Antibody Fv design against an archaeal proteasome assembly chaperone

A phenylalanine at the end of a helix, flanked by a glycine and an aspartate, marks the site on this target, a proteasome assembly chaperone family protein from Candidatus Bathyarchaeota archaeon. All structures and outcomes here are computed predictions, and none comes from an assay.

Target sequence: MSLKFSEKTVTIEEKTLHGSICELENAVLAFFWVGEKPKLGGLSVTLPDRSSSQLLGDRGEMLSRMIGERIASGFDKIALVSTNLPMGFEGKPVLGLLNELLNDGKE

Starting Fv: VH: QVQLVQSGAEVKKPGASVKVSCKAFGYNFTYFIIHWVRQAPGQGLEWVGWIMPRNAKTNYAQKFQGRVTMTRDTSISTAYMELSRLRSDDTAVYYCARFNYVTESFDIWGQGTMVTVSS VL: DIQMTQSPSSVSASVGDRVTIACRASESLGSYLNWYQQRPGKAPQLLIYAISNLQSGVPSRFSGSGSGTDFTLTINSLQPEDFATYYCQQTKSDPLTFGGGTKLEIK

Predicted starting complex, target first:
Amino acid sequence: MSLKFSEKTVTIEEKTLHGSICELENAVLAFFWVGEKPKLGGLSVTLPDRSSSQLLGDRGEMLSRMIGERIASGFDKIALVSTNLPMGFEGKPVLGLLNELLNDGKE
Amino acid sequence: QVQLVQSGAEVKKPGASVKVSCKAFGYNFTYFIIHWVRQAPGQGLEWVGWIMPRNAKTNYAQKFQGRVTMTRDTSISTAYMELSRLRSDDTAVYYCARFNYVTESFDIWGQGTMVTVSS
Amino acid sequence: DIQMTQSPSSVSASVGDRVTIACRASESLGSYLNWYQQRPGKAPQLLIYAISNLQSGVPSRFSGSGSGTDFTLTINSLQPEDFATYYCQQTKSDPLTFGGGTKLEIK
């Protein structure tokens, strides 16, 4: 049994936003980054009871925690979420890409 | 393309049970919670409860506790709501709806199933 | 449980009018406030999510606003197809609850 990531991209003003998601038995892993190569950024873990911790990055960086809370409540699983985005990059495209990843997960 | 398709209208007598189905198309059924909402004729929307298709976890409105059972069959992407010990005031259209936790809203609704309870 | 109060319960208006529908919650909702349109004999349809975001395909004459406990749906330049019942909904906590509805009748 191997890890299977679903992946999608969207291009916004000549920047490529990447998203990838992998569901485990007890957790969901989600990574979002801008640029050609994958990078970790703000990293959060959220439990099914919505308690969360920022593991890497600034405490003021709320996007990875917001995504994590949504995934954890929706999947009833641990959510591990990383966002590596340029300063000033809007969160709305990241949420849109998450929505596409979830809808494209057709079985 | 993304849609929820429900089973057909039902006519039942008081004391019977009804089981309504809701089949999902065009998305991964196990990724989204299914909610059930009913609407009595001429009335507003009343939340019945939800089921998580991935693990069958449920939450029911207190009013329906003990009379409603929500189940699913992930092999055919179908959710079910069964309501027992029917009364005339259970006459309503029953809707299933997909909860989108990115938008925190019911973004896809089934067409509704009319359940009529009469002697 | 969070109670949702809509007003008015019905309104008659003419094509071209501006219509405003109010929704009040018994506690602060953050962004967890949605609006649905239900045409006669049809299922409800998502109109606005997270207070002010139009669902795809919804005409720009619809807008949502508000914060805390007080929210408003506005229809600018009312059209014949807007004859419907409108519901607000909170998704902050279970049980999810709807306003009592506002029936919009075109005179």
């Amino acid at each position: 049994m191997s890890l299977k990531f679903s992946e999608k991209t969207v291009t916004i003003e000549e920047k490529t936003l990447h998203g990838s998601i992998c569901e485990l038995e007890n957790a969901v892993l989600a990574f979002f980054w801008v640029g050609e190569k994958p990078k970790l950024g703000g990293l959060s873990v959220t439990l099914p009871d919505r308690s969360s911790s920022q593991l890497l990055g600034d405490r003021g960086e709320m996007l990875s925690r917001m995504i994590g809370e949504r995934i954890a409540s929706g999947f009833d699983k641990i959510a591990l979420v990383s966002t590596n985005l340029p300063m000033g990059f809007e969160g709305k495209p990241v949420l849109g890409l998450l929505n596409e990843l979830l809808n494209d997960g057709k079985e | 393309q993304v849609q929820l398709v429900q089973s057909g209208a039902e006519v039942k007598k008081p004391g019977a049970s009804v089981k309504v189905s809701c089949k999902a198309f065009g998305y991964n059924f196990t990724y989204f919670i299914i909610h059930w909402v009913r609407q009595a004729p001429g009335q507003g929307l009343e939340w019945v409860g939800w089921i998580m298709p991935r693990n069958a976890k449920t939450n029911y409105a207190q009013k329906f506790q003990g009379r409603v059972t929500m189940t699913r069959d992930t092999s055919i992407s179908t959710a079910y709501m069964e309501l027992s010990r029917l009364r005339s005031d259970d006459t309503a259209v029953y809707y299933c709806a997909r909860f989108n936790y990115v938008t925190e809203s019911f973004d896809i609704w089934g067409q509704g199933t009319m359940v009529t309870v009469s002697s | 449980d969070i109670q949702m109060t809509q007003s008015p319960s019905s309104v008659s208006a003419s094509v071209g009018d501006r219509v405003t529908i109010a929704c009040r919650a018994s506690e602060s909702l953050g962004s967890y406030l949605n609006w649905y349109q239900q045409r006669p004999g049809k299922a409800p349809q998502l109109l606005i999510y997270a207070i002010s975001n139009l669902q795809s395909g919804v005409p720009s004459r619809f807008s949502g606003s508000g914060s805390g406990t007080d929210f408003t749906l506005t229809i600018n330049s009312l059209q014949p197809e807007d004859f419907a019942t409108y519901y607000c909904q909170q998704t902050k906590s279970d049980p999810l609850t709807f306003g009592g509805g506002t029936k919009l009748e075109i005179k």

HC and LC denote the antibody's heavy and light chains, and numbering is sequential along each chain. The starting design meets the target's phenylalanine, F75, with HC Y31, R54 and Y101. CDR-H2 faces the charged target residues E23, D76 and K77, while CDR-H3 reaches from target R70 to the helix carrying L95, L98, N99, L102 and N103. Each mutant is made from the reference, the best design so far, and compared with it. The starting design is the first reference.

1. HC F32S/M52F/R54L/Y101N ranks far worse than the reference. In the reference, HC F32 rests against target L102, HC M52 against target D76, and HC Y101 against target G74, F75 and L102. HC R54 forms a salt bridge with target E23. The mutant has no reliable pose, so its new contacts are unknown. Replacing two aromatic rings with small polar groups and removing a paired charge could each be costly, but the four mutations cannot be judged separately.

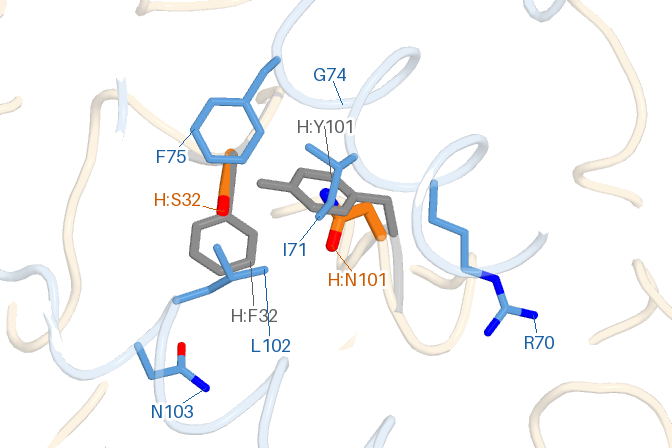
HC Y101N and F32S are overlaid on the reference pose near target G74, F75 and L102, with old side chains gray, new ones orange and target residues blue. Dashes in these pictures mark polar contacts in a single prediction; the text goes by what most predictions agree on, which may be fewer bonds.

2. With HC V102M, the modelled interface deteriorates sharply. The valine sits in CDR-H3 against target L95, L98 and N99, and its backbone hydrogen bonds to target R70. Methionine is also hydrophobic, but it is longer and lacks valine's branch next to the backbone. The mutant cannot be placed with confidence, so a poor fit against the helix is only an inference.

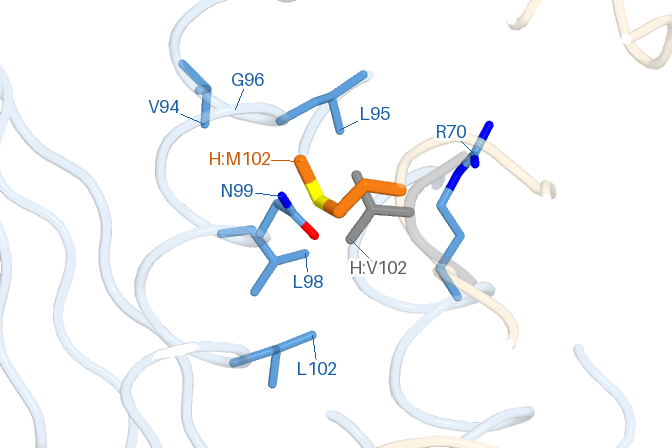
HC V102M is shown with target R70, L95, L98 and N99.

3. HC G26Y/V102D also ranks far worse. HC G26 in CDR-H1 only grazes target N103, whereas HC V102 lies against the target's leucines. No dependable pose emerges for the mutant. An aspartate there would give up water without gaining a partner charge from the leucines, a plausible cause, although replacing the flexible glycine may contribute.

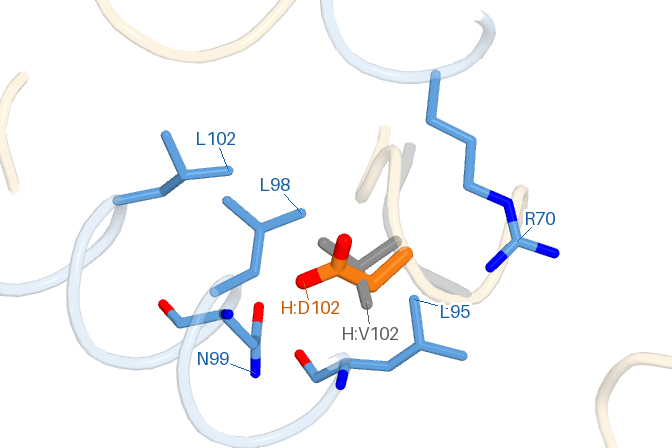
HC V102D is overlaid on the reference pose beside target R70, L95, L98 and N99.

4. HC K57Y causes a large deterioration of the modelled interface. The lysine, in CDR-H2, forms a salt bridge with D76 in a target loop. Tyrosine can donate a hydrogen bond but offers no positive charge. Its placement is uncertain, and loss of the charge pair is the simplest explanation.

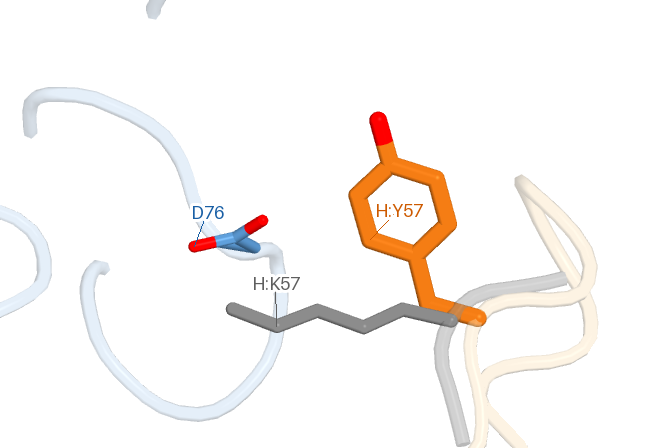
HC K57Y is shown next to target D76.

5. The HC Y31L mutant ranks far below the reference. In CDR-H1, the tyrosine lies against both target F75 and L102, bridging the two helices of the site. Leucine remains hydrophobic but lacks the broad, flat ring, and may be unable to span them. The mutant's pose is too uncertain to confirm this.

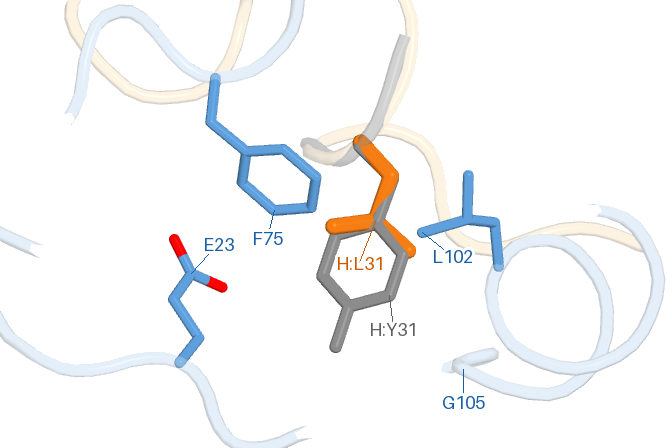
HC Y31L is overlaid on the reference pose near target F75 and L102.

6. HC R98S ranks far worse. The arginine sits at the base of CDR-H3 and hydrogen bonds to target N103. Serine can form hydrogen bonds too, but is probably too short to make this one. The prediction supplies no trustworthy contacts for it.

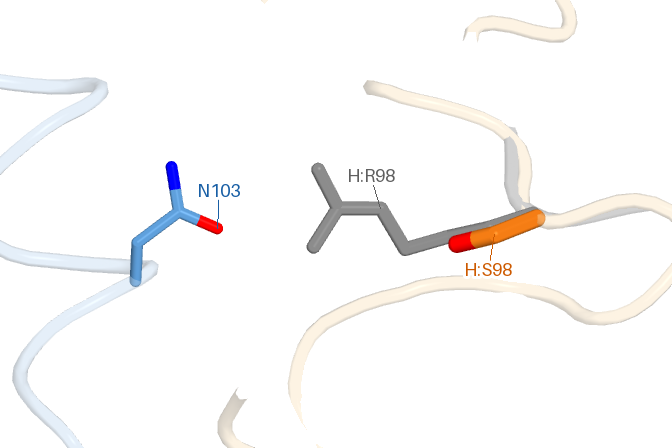
HC R98S is overlaid on the reference pose with target N103.

7. The modelled interface deteriorates greatly with HC R54Y. This CDR-H2 arginine pairs with target E23 and lies along target F75 and K77, despite sharing the lysine's positive charge. Tyrosine would remove that repulsion along with the salt bridge, and the mutant finds no convincing pose. The attraction to target E23 appears to be worth more than any relief near K77.

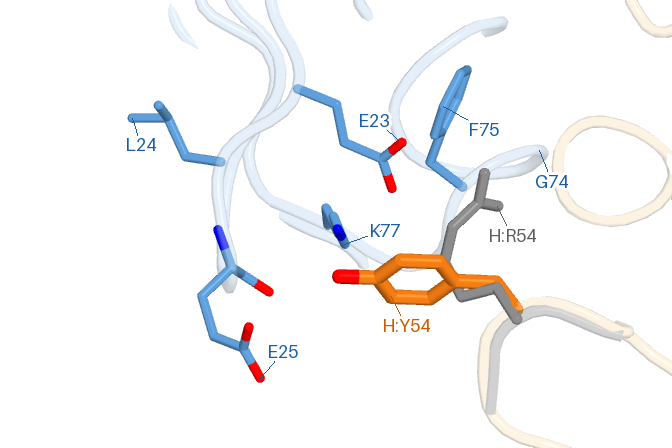
HC R54Y is overlaid on the reference pose among target E23, F75 and K77.

8. HC N55F/R98N ranks much worse. In the reference, HC N55 of CDR-H2 hydrogen bonds to target D76, and HC R98 to target N103. A phenylalanine side chain cannot make the first bond, and asparagine may not reach far enough for the second. With both changed and the pose unresolved, the cost of HC N55F alone is unknown.

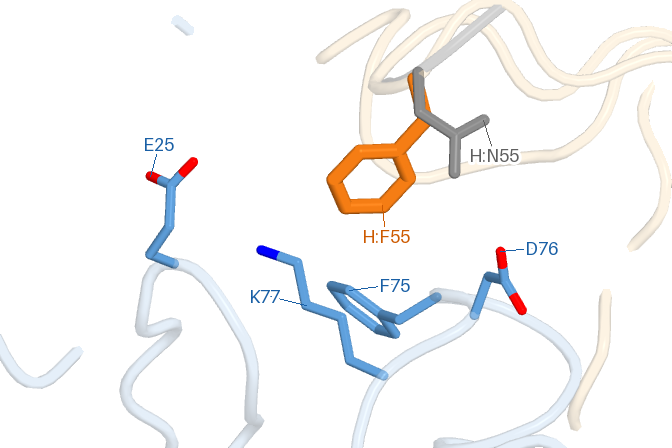
HC N55F is overlaid on the reference pose near target F75, D76 and K77.

9. HC R98Y likewise ranks far worse. Tyrosine is larger than serine or asparagine and has a hydroxyl that could in principle bond to target N103, yet it too yields no reliable pose. Bulk alone therefore seems insufficient. The position may depend on arginine's flexible reach, its charge or its support of the loop.

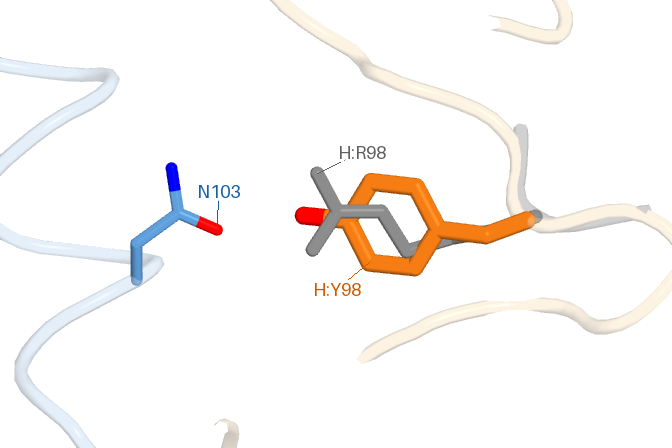
HC R98Y is overlaid on the reference pose beside target N103.

10. With HC Y31Q, the modelled interface deteriorates severely. A flexible amide replaces the ring that covers target F75 and L102, and the new contacts cannot be assigned. Since both leucine and glutamine fare badly here, the aromatic shape is probably what suits this surface. The starting design is still the reference.

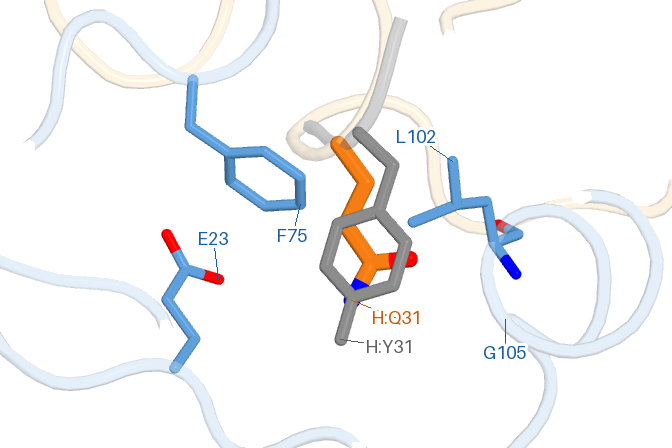
HC Y31Q is shown with target E23, F75, L102 and G105.

11. HC Y101F/LC N53D ranks better and becomes the reference. In CDR-H3, HC F101 keeps the tyrosine's contacts with target G74, F75 and L102 and adds R70 and I71, as though the ring settles more closely without its hydroxyl. In CDR-L2, LC N53 only brushes target K92, while the negatively charged LC D53 forms a salt bridge with it. The gain comes despite the loss of the salt bridge between HC E104 and target R70. Either mutation could be responsible, and both are carried forward.

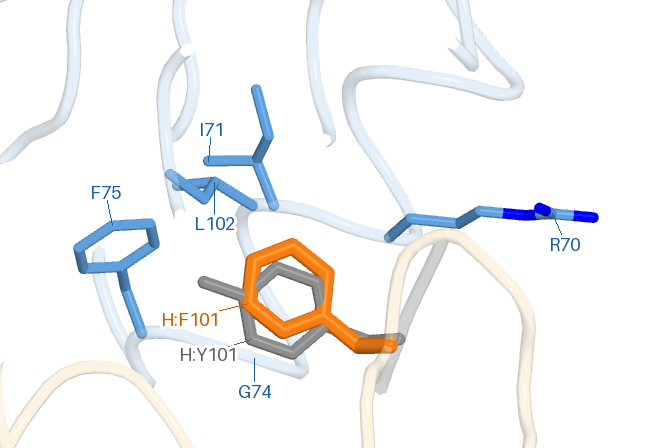
HC Y101F is shown against target R70, I71, G74, F75 and L102.

12. HC R98S, now made on the new reference, again ranks far worse. The arginine that hydrogen bonds to target N103 is gone, and once more the pose is uncertain. The added packing and the new LC salt bridge evidently do not compensate.

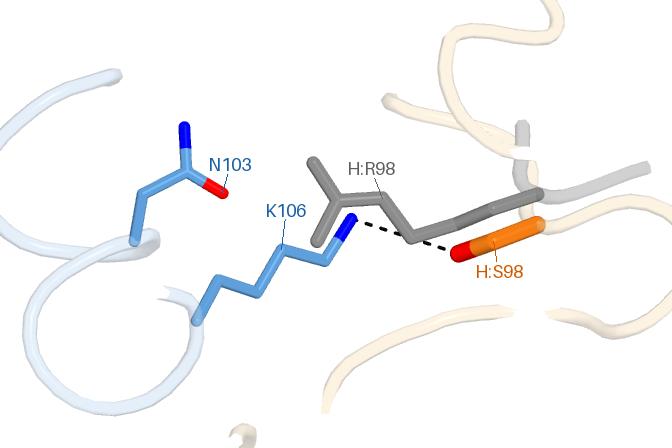
HC R98S is shown near target N103 and K106.

13. The modelled interface improves with HC F101V, which is carried forward. The phenylalanine touches target R70, I71, G74, F75 and L102, whereas valine retains only R70 and G74. The contacts do not explain this gain. It does show that the design can fare well without a ring at this position.

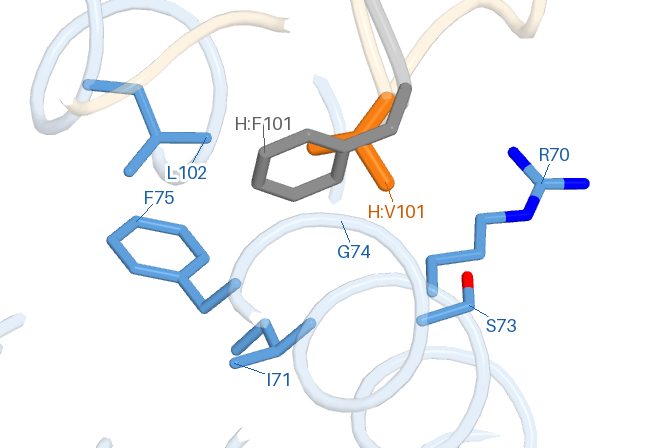
HC F101V is shown with target R70, I71, G74, F75 and L102.

14. HC I33H ranks worse, and the reference keeps its isoleucine. That CDR-H1 residue makes only glancing contact with target S73 and G74. Histidine sits more fully against target G74, but HC M52 loses its contact with target D76. In this background, the ring may gain its place at the expense of the neighboring CDR-H2.

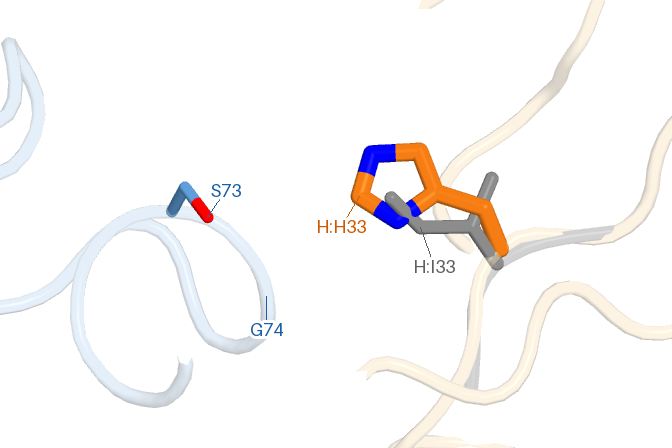
HC I33H is shown beside target S73 and G74.

15. HC N28R ranks better and joins the reference. The asparagine, in CDR-H1, rests against G105 in the target's C-terminal tail. Arginine extends farther along the tail, hydrogen bonding to the backbone of target K106 and lying against E107. Its length probably helps, and a positive charge may suit the acidic end of the chain, though no salt bridge is modelled.

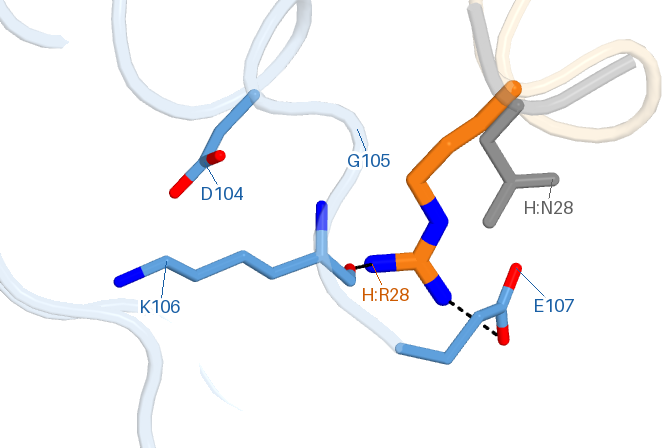
HC N28R is shown with target G105, K106 and E107.

16. With HC I33H/V101F and LC L33F/T91V together, the modelled interface improves, and all four mutations are kept. HC H33 lies against target G74 and now also hydrogen bonds to its backbone, which glycine leaves accessible. HC F101 regains target I71, F75 and L102, and the unchanged HC F32 picks up target N103. The LC positions, in CDR-L1 and CDR-L3, have no consistent target contact before or after. Histidine at HC 33 and phenylalanine at HC 101 each rank lower in the earlier single comparisons, so their value may depend on each other or on indirect effects of the LC mutations. No one mutation can be credited.

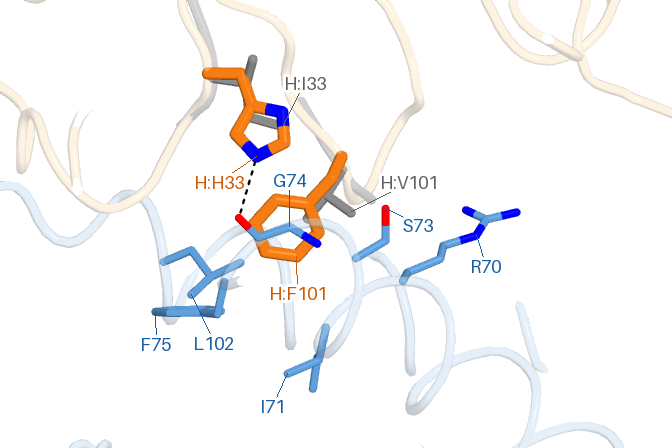
HC V101F and I33H are shown with target R70, I71, G74, F75 and L102.

Mutant 16 is the best design overall. It carries HC N28R/I33H/Y101F and LC L33F/N53D/T91V, ranks far better than the starting design, and has a confidently predicted interface.

Final Fv: VH: QVQLVQSGAEVKKPGASVKVSCKAFGYRFTYFHIHWVRQAPGQGLEWVGWIMPRNAKTNYAQKFQGRVTMTRDTSISTAYMELSRLRSDDTAVYYCARFNFVTESFDIWGQGTMVTVSS VL: DIQMTQSPSSVSASVGDRVTIACRASESLGSYFNWYQQRPGKAPQLLIYAISDLQSGVPSRFSGSGSGTDFTLTINSLQPEDFATYYCQQVKSDPLTFGGGTKLEIK

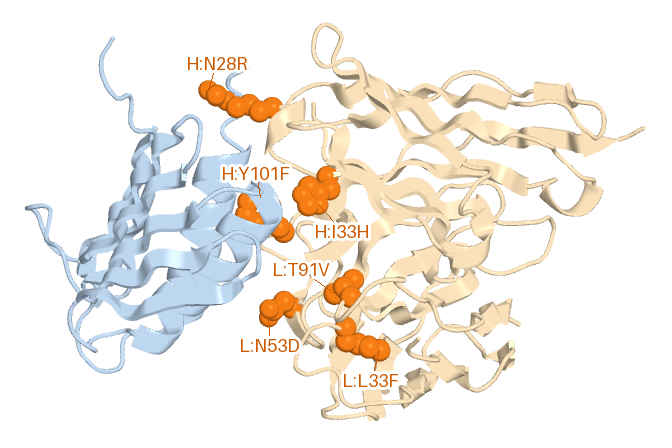
The whole final complex is shown with the target pale blue, the binder pale orange and the side chains that differ from the start as orange spheres.

The predictions favor a binder that covers the target's hydrophobic surface with side chains of particular shapes. That means a tyrosine ring at HC 31 across target F75 and L102, and a compact valine at HC 102 against target L95 and L98. Around these, they favor long, positively charged side chains: HC R54 for target E23, HC K57 for target D76 and HC R98 for target N103. HC F32, M52, N55 and N100 also keep their contacts in the final design, but none is tested alone.

The predicted gains lie beside that core. Arginine is favored over asparagine at HC 28, where in the final model it lies against target K106 and E107 without the earlier hydrogen bond. HC 101 suits a nonpolar side chain facing target R70 and G74, either valine or phenylalanine depending on the background. An aspartate at LC 53 opposite target K92 and a histidine at HC 33 beside target G74 are supported only in combination with other mutations.

The predictions argue against trading the ring at HC 31 for leucine or glutamine, putting a longer or charged side chain at HC 102, removing the positive charge at HC 54, 57 or 98, and introducing HC I33H on its own.